# Tuning a nanobody against a HicA family toxin

The target was a type II toxin-antitoxin system HicA family toxin from Methanocorpusculaceae archaeon Ag1.

Target sequence: MPVSKRKFAAVVQKKGFLEVRNRDHVIFVFTDAAGKPNAKIQTKMSHGTGNDISDRLLVFMAKQMKLGKKAELDKYIDCSISEAQYRTILRKQNFHV

Starting nanobody: EVQLVESGGGTVQPGGSLRLSCEVSGTTSRVKVTGWDRQAPGKQRELVATIQISGITRYADSVKGRFAISRDKDKNTVYLEMNNLKPEDTAVYYCDVWQPVEPGLSWRHSWGQGTQVTVSS

Modelled complex:
Amino acid sequence: MPVSKRKFAAVVQKKGFLEVRNRDHVIFVFTDAAGKPNAKIQTKMSHGTGNDISDRLLVFMAKQMKLGKKAELDKYIDCSISEAQYRTILRKQNFHV
Amino acid sequence: EVQLVESGGGTVQPGGSLRLSCEVSGTTSRVKVTGWDRQAPGKQRELVATIQISGITRYADSVKGRFAISRDKDKNTVYLEMNNLKPEDTAVYYCDVWQPVEPGLSWRHSWGQGTQVTVSS
């Protein structure tokens, strides 16, 4: 199923990401448990046309978010993976979040 | 460039309350996170609470249920209401902000001079 840009942005901001816009991209930067930005975990998408994020881009975004596969990103977006579970996944990879 | 001025610190007895204020001025349109840190003598600086521009708040475990961070609707002043204060809350409290720096994505962290909070019997 395609993932809308609007849904992605809303979900990730509720689960620990900050949205930063520049001329070319919308960037989502993860925060530590206290809410401070952590530049080591981030993902981005272009401002480009279309309402949906392509499957190809979702694969890249899953890697950038340290989820490995698109299927795991899909679970994060549909709330099968909570913010707390995502932080546990990152901590197992030695990120301080 | 932003400037931050903290106020509202003081000395209180255990169980008491204080309200800290932070006036944020200058070029504030890029501020994404405002918060309060504290540092007690001989200890590392620790985060107390944050409020994101979206309104989401986060708290250190040691202050949950006792402290509340809020922001004035004009976005120029951030408050920390501190209730049921304990001696371990004694510290200098700093208001701070995080803003992105273009064209790359790095973060500028700015803070004020701090305000002393002392909790003693």
């Amino acid at each position: 199923m395609p993932v809308s840009k609007r849904k992605f942005a809303a979900v990730v901001q509720k689960k620990g990401f900050l949205e930063v816009r520049n001329r070319d991209h919308v960037i989502f930067v993860f925060t530590d448990a206290a809410g401070k930005p952590n530049a080591k975990i981030q993902t981005k998408m272009s401002h480009g046309t279309g309402n949906d994020i392509s499957d190809r881009l979702l694969v890249f975004m899953a890697k950038q978010m340290k989820l490995g596969k698109k299927a795991e990103l899909d679970k994060y977006i549909d709330c099968s993976i909570s913010e707390a579970q995502y932080r546990t996944i990152l901590r197992k990879q030695n990120f301080h979040v | 460039e932003v400037q931050l001025v903290e106020s509202g610190g003081g000395t209180v007895q255990p169980g008491g309350s204080l309200r800290l204020s932070c006036e944020v001025s200058g070029t504030t349109s890029r501020v994404k996170v405002t918060g309060w840190d504290r540092q007690a003598p001989g200890k590392q600086r620790e985060l107390v609470a944050t409020i994101q521009i979206s309104g989401i708040t986060r708290y250190a475990d040691s202050v949950k249920g006792r402290f509340a961070i809020s922001r004035d609707k004009d976005k120029n002043t951030v408050y920390l209401e501190m209730n049921n204060l304990k001696p371990e809350d004694t510290a200098v409290y700093y208001c701070d902000v995080w803003q992105p720096v273009e064209p790359g994505l790095s973060w500028r962290h700015s803070w004020g001079q701090g305000t002393q909070v002392t909790v003693s019997s």

Residues are numbered sequentially along each chain, not by an antibody scheme. All structures and outcomes here are computed predictions, plausible but untested by experiment.

The nanobody's CDR3 lay across the target's strands, with P100, L105 and W107 covering a hydrophobic patch of L18, V20, I27 and V29. Binder V33 and Q52 also met target L18, while I56 reached a helix at K14. A target loop running through A34, K36 and P37 was held by binder D37, L47, T50, R58 and W98. Each variant was compared with the parent sequence, the best design up to that point.

## L105V

In CDR3, L105 rested on target V20, I27 and V29. Shortening it made little predicted difference. Valine only grazed target A39 and Q42, suggesting that leucine's contacts were dispensable.

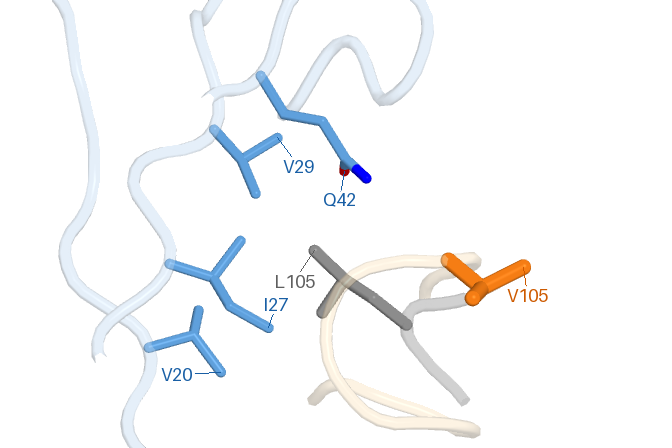
L105V near target V20, I27, V29 and Q42, with the old side chain gray, the new one orange and target residues blue. In every panel, a dashed line is a polar contact in that particular model; the text goes by what most predictions agree on, which may be fewer bonds.

## T50V and R58D

In CDR2, T50 hydrogen-bonded to the backbone of target A34. R58 lay against A34 and formed a salt bridge with E83, though near the positive R87. The variant was predicted to bind far more weakly and had no reliable placement. Valine lacks the hydroxyl and aspartate would repel E83, so either could be responsible.

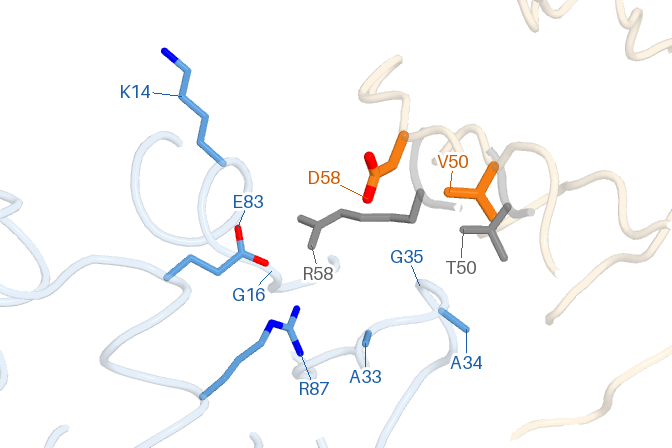
R58D and T50V near target A34, E83 and R87.

## E102Y and L105R

CDR3's E102 brushed target N22, and L105 covered the hydrophobic patch. The variant performed about like the parent sequence in silico. Y102 found no lasting partner and R105 leaned on target Q42, so position 105 apparently tolerated even a charge.

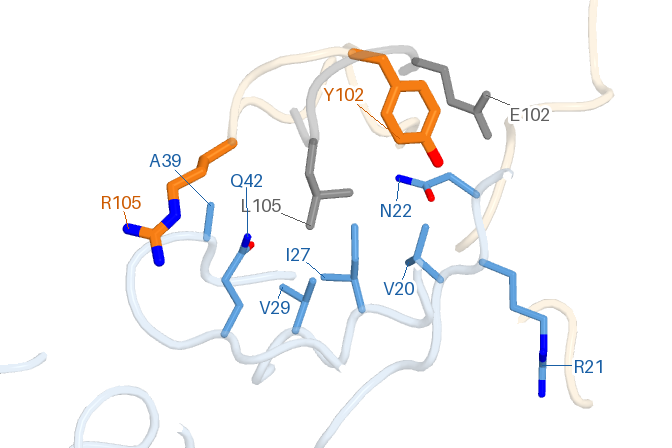
L105R and E102Y near target V20, N22, I27 and Q42.

## R58S, P100S and E102Y

R58 paired with target E83, P100 sat on V20, and E102 skimmed N22. The predicted effect was negative. Neither serine kept a steady contact, Y102 only grazed V20 and N22, and binder T50 lost its hydrogen bond. New CDR2 contacts with target Q13 and F17 apparently could not compensate.

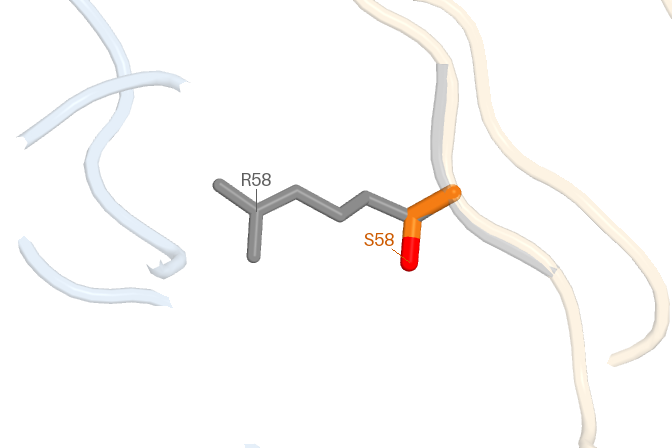
R58S, with the old binder laid onto the new pose and no target residue close enough to draw.

## I53S and I56V

In CDR2, I53 had no steady partner, while I56 lay against target K14. This variant outperformed in silico and became the parent sequence. S53 remained free, V56 lightly touched Q13 and K14, and binder S54 gained contact with Q13. Smaller side chains may have let the loop settle against the helix.

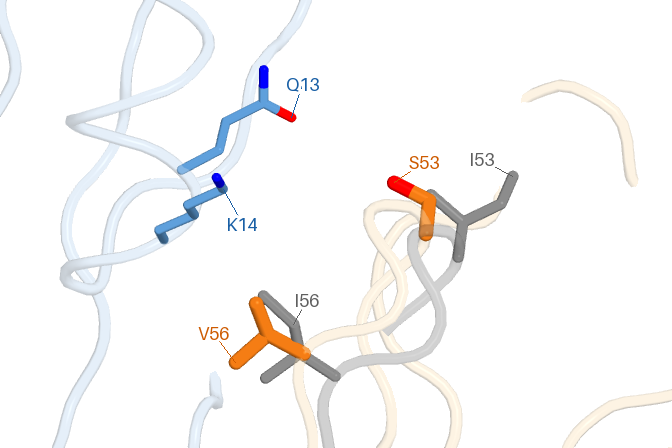
I56V and I53S near target Q13 and K14.

## V33H, S54E and R58H

V33 in CDR1 touched target L18, S54 met Q13, and R58 bridged to E83. Predicted binding weakened sharply, and the model could not place the nanobody with confidence. H33 may have crowded L18, and the mostly neutral H58 would replace the salt bridge poorly.

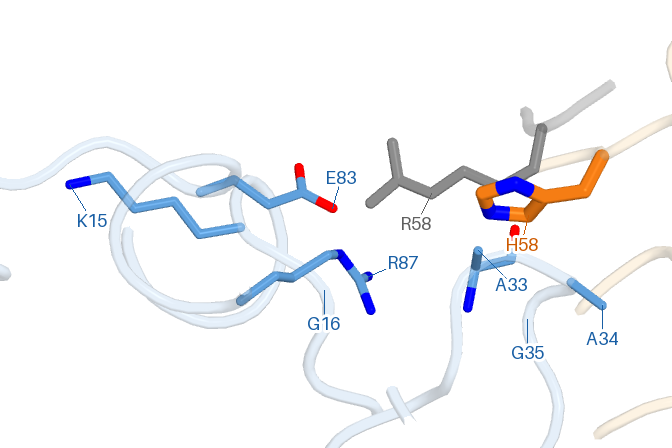
R58H near target A34, E83 and R87.

## R30W, K32Y and T50I

R30 and K32 in CDR1 hydrogen-bonded to the backbone of target R21 and E19, respectively, and K32 also touched V20. T50 bonded to A34 and met K36. The variant underperformed badly in silico. W30 had no steady partner, Y32 kept only V20, and I50 pressed against G35 and K36. Losing those hydrogen bonds, along with binder D37's salt bridge to target K36, probably explains the drop.

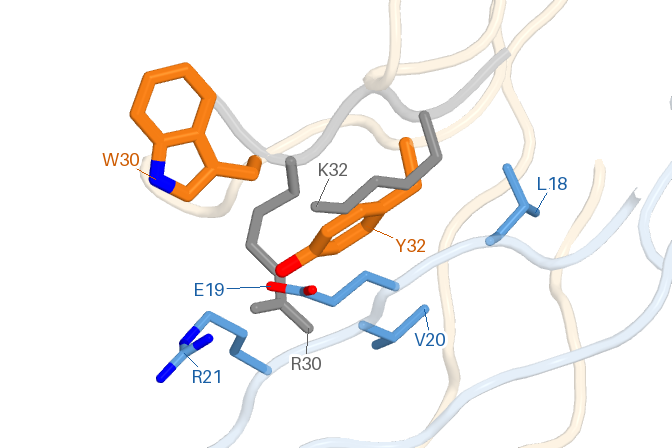
K32Y and R30W near target E19, V20 and R21.

## W98Q, L105F and W107L

In CDR3, W98 lay on target K36 and P37, L105 on the hydrophobic patch, and W107 across L18, V20, V29 and P37. The predicted effect was strongly negative, and no dependable pose emerged. Removing both tryptophans probably sacrificed too much buried surface.

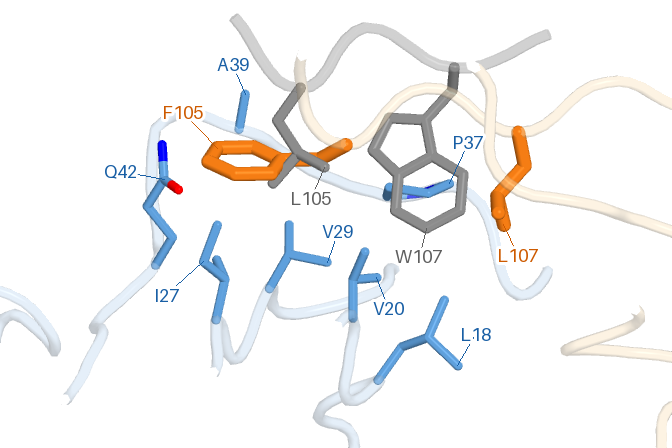
L105F and W107L near target L18, V20, V29 and P37.

## G104A

G104 in CDR3 had no regular target partner. Adding a methyl group left predicted binding essentially unchanged. Alanine found no partner either, and the contacts of binder S54 with target Q13 and binder L105 with target V20 faded without evident cost.

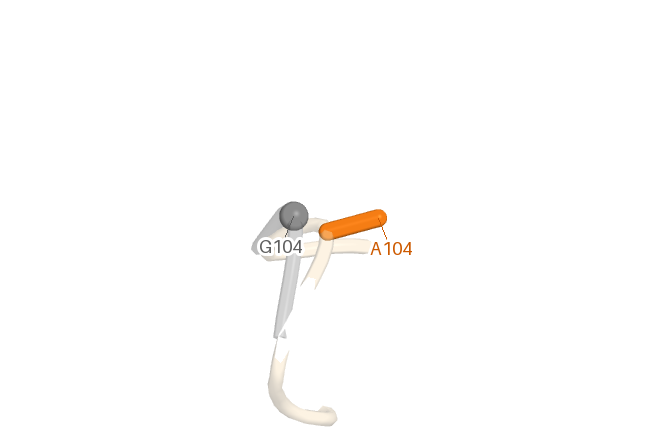
G104A, with no target residue close enough to draw.

## P103S, G104A and L105S

P103 and G104 made no steady contacts, while L105 lay on target V20, I27 and V29. The variant was predicted to bind more tightly and was carried forward. A104 now rested on V20, S103 brushed I27 and Q42, and S105 skimmed A39 and Q42. Since G104A alone was neutral, the serines may have reshaped the loop to bring alanine onto the patch.

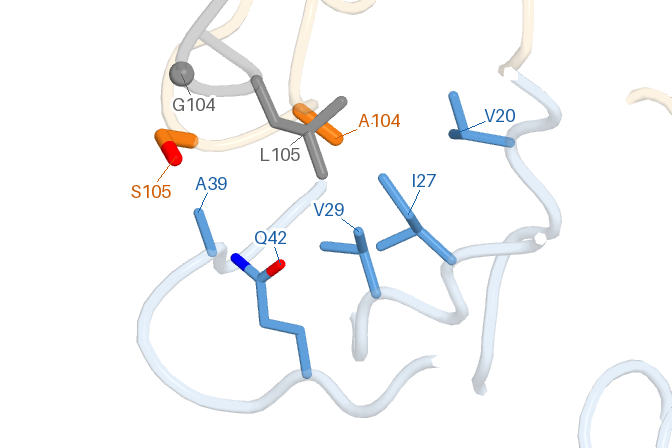
L105S and G104A near target V20, I27, A39 and Q42.

## H109R

H109 in CDR3 did not consistently touch the target. The predicted effect was neutral. Arginine came near the like-charged target K36, offering no attraction but apparently costing little.

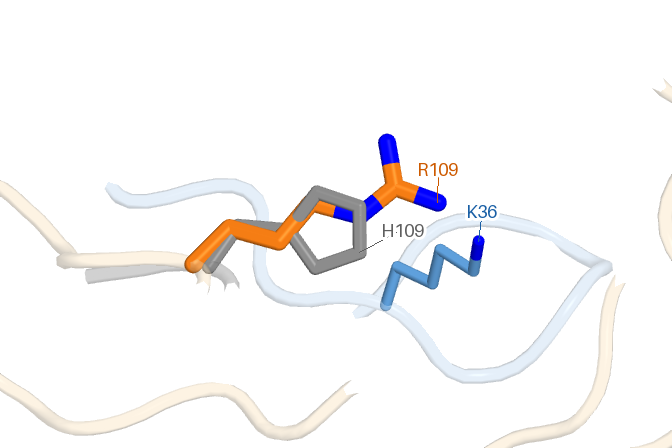
H109R near target K36.

## R58N, P100F and S105L

R58 engaged target A34 and E83, P100 touched V20, and S105 grazed A39 and Q42. Together, the replacements were predicted to weaken binding greatly. N58 kept A34 without the salt bridge, F100 stayed on V20, and L105 brushed N22 and I27. Binder A104 left V20 and K32 lost its hydrogen bond, suggesting a wider disturbance.

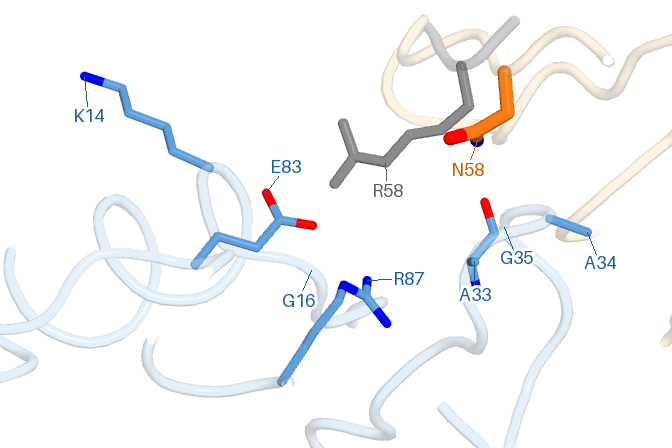
R58N near target A34, E83 and R87.

## S106V

S106 in CDR3 had no lasting target contact. The variant roughly matched the parent sequence in silico. Valine made none either, so its added hydrophobic surface probably went unused.

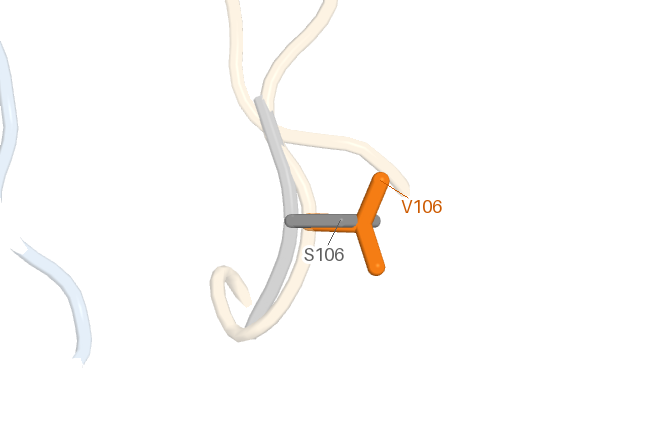
S106V, with no target residue close enough to draw.

## K32L, V56F and R58P

K32 bonded to the backbone of target E19 and touched V20, V56 skimmed Q13 and K14, and R58 paired with E83. Much weaker binding was predicted. L32 kept only V20, F56 reached G16 and E83, and P58 grazed the loop around A34. Phenylalanine's new contacts likely could not offset the lost hydrogen bond and salt bridge.

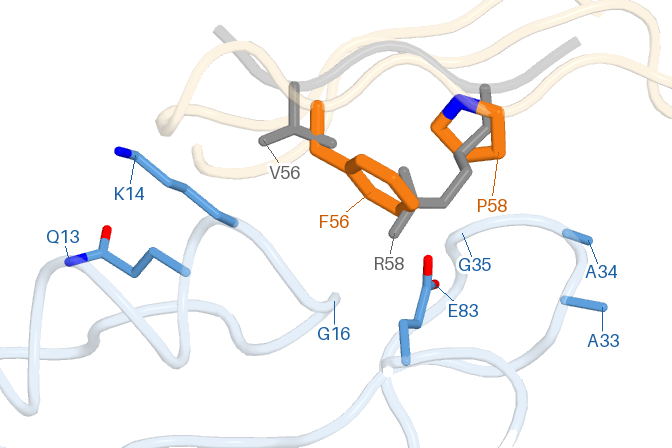
R58P and V56F near target K14, G16, A34 and E83.

## Q52L

Q52 in CDR2 lay against target L18. This replacement was predicted to strengthen binding and joined the parent sequence. Leucine covered both G16 and L18, while binder K32 gained contact with L18 and V56 with K14. A nonpolar side chain probably suited this hydrophobic spot better than an amide.

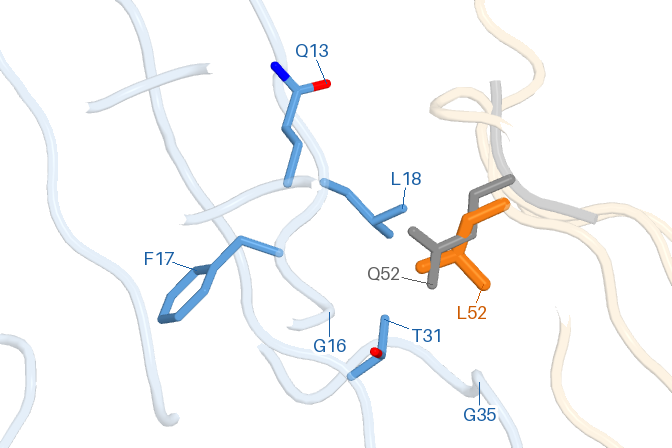
Q52L near target G16, F17 and L18.

## T34K, W98F and S105D

T34 in CDR1 had no steady partner, W98 lay on target K36 and P37, and S105 brushed A39 and Q42. The predicted effect was positive, and all three replacements were kept. K34 stayed unengaged, F98 preserved tryptophan's contacts, D105 hydrogen-bonded to Q42, and binder T50 gained contact with G35. No variant isolated the source of the gain.

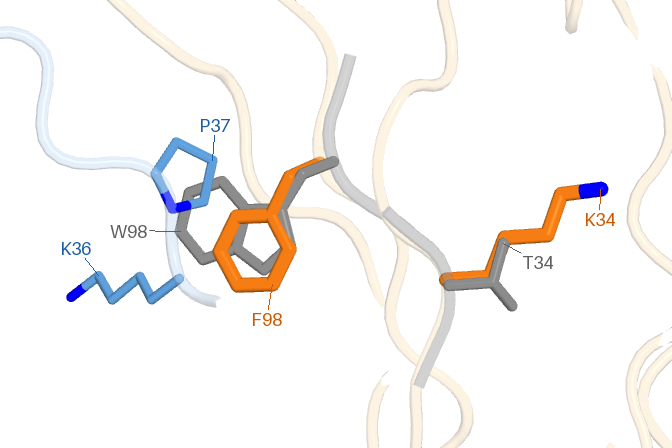
W98F and T34K near target K36 and P37.

## D105T

D105 hydrogen-bonded to target Q42. Predicted binding hardly moved. Threonine only grazed A39 and Q42, while binder A104 traded its contact with I27 for a backbone hydrogen bond to Q42, which may have compensated.

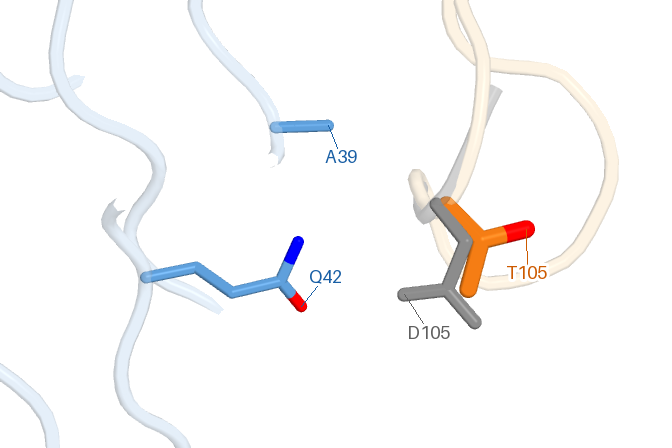
D105T near target A39 and Q42.

## V56Q and F98D

V56 rested on target K14, and F98 on K36 and P37. The variant underperformed severely in silico and had no trustworthy pose. Although aspartate might pair with lysine, losing the ring over K36 and P37 probably cost more; V56Q may also have contributed.

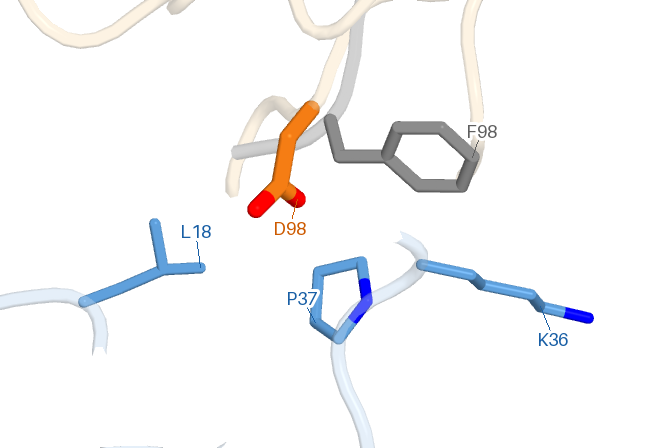
F98D near target L18, K36 and P37, with the variant laid onto the earlier design's pose.

## The resulting design

The best design carried T34K, Q52L, I53S, I56V, W98F, P103S, G104A and L105D. It was predicted to bind far more tightly than the starting nanobody, with a confidently modelled interface.

Final sequence: EVQLVESGGGTVQPGGSLRLSCEVSGTTSRVKVKGWDRQAPGKQRELVATILSSGVTRYADSVKGRFAISRDKDKNTVYLEMNNLKPEDTAVYYCDVFQPVESADSWRHSWGQGTQVTVSS

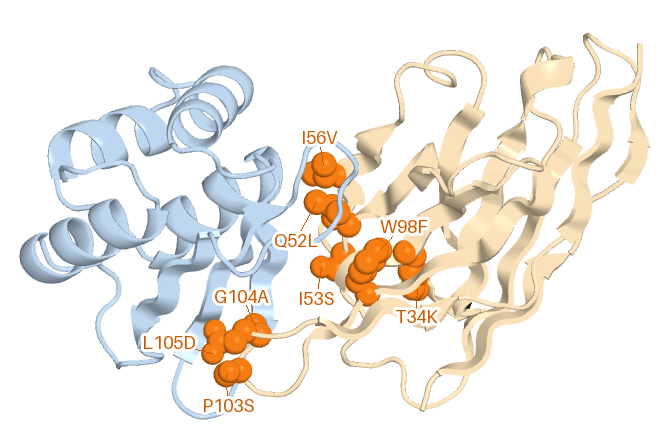
The final complex, with the target pale blue, the binder pale orange and side chains that differ from the start as orange spheres.

## What this target wants

The predictions favor nonpolar cover for target L18, V20, I27 and V29, supplied by binder V33, L52, P100, A104 and W107. They also favor an aromatic ring at binder position 98, against target K36 and P37, and a modest hydrophobic side chain at 56, beside target K14.

Around this core, they favor keeping binder K32 and T50 for hydrogen bonds to the target backbone at E19 and A34, and R58 for its salt bridge to target E83. Binder position 105 accepted varied side chains, and the replacements tried at 106 and 109 mattered little.

The changes to avoid are those that remove these polar anchors or strip the aromatic rings from CDR3. Every such variant underperformed in silico, though each carried several replacements, so the cost of any single one remains an inference.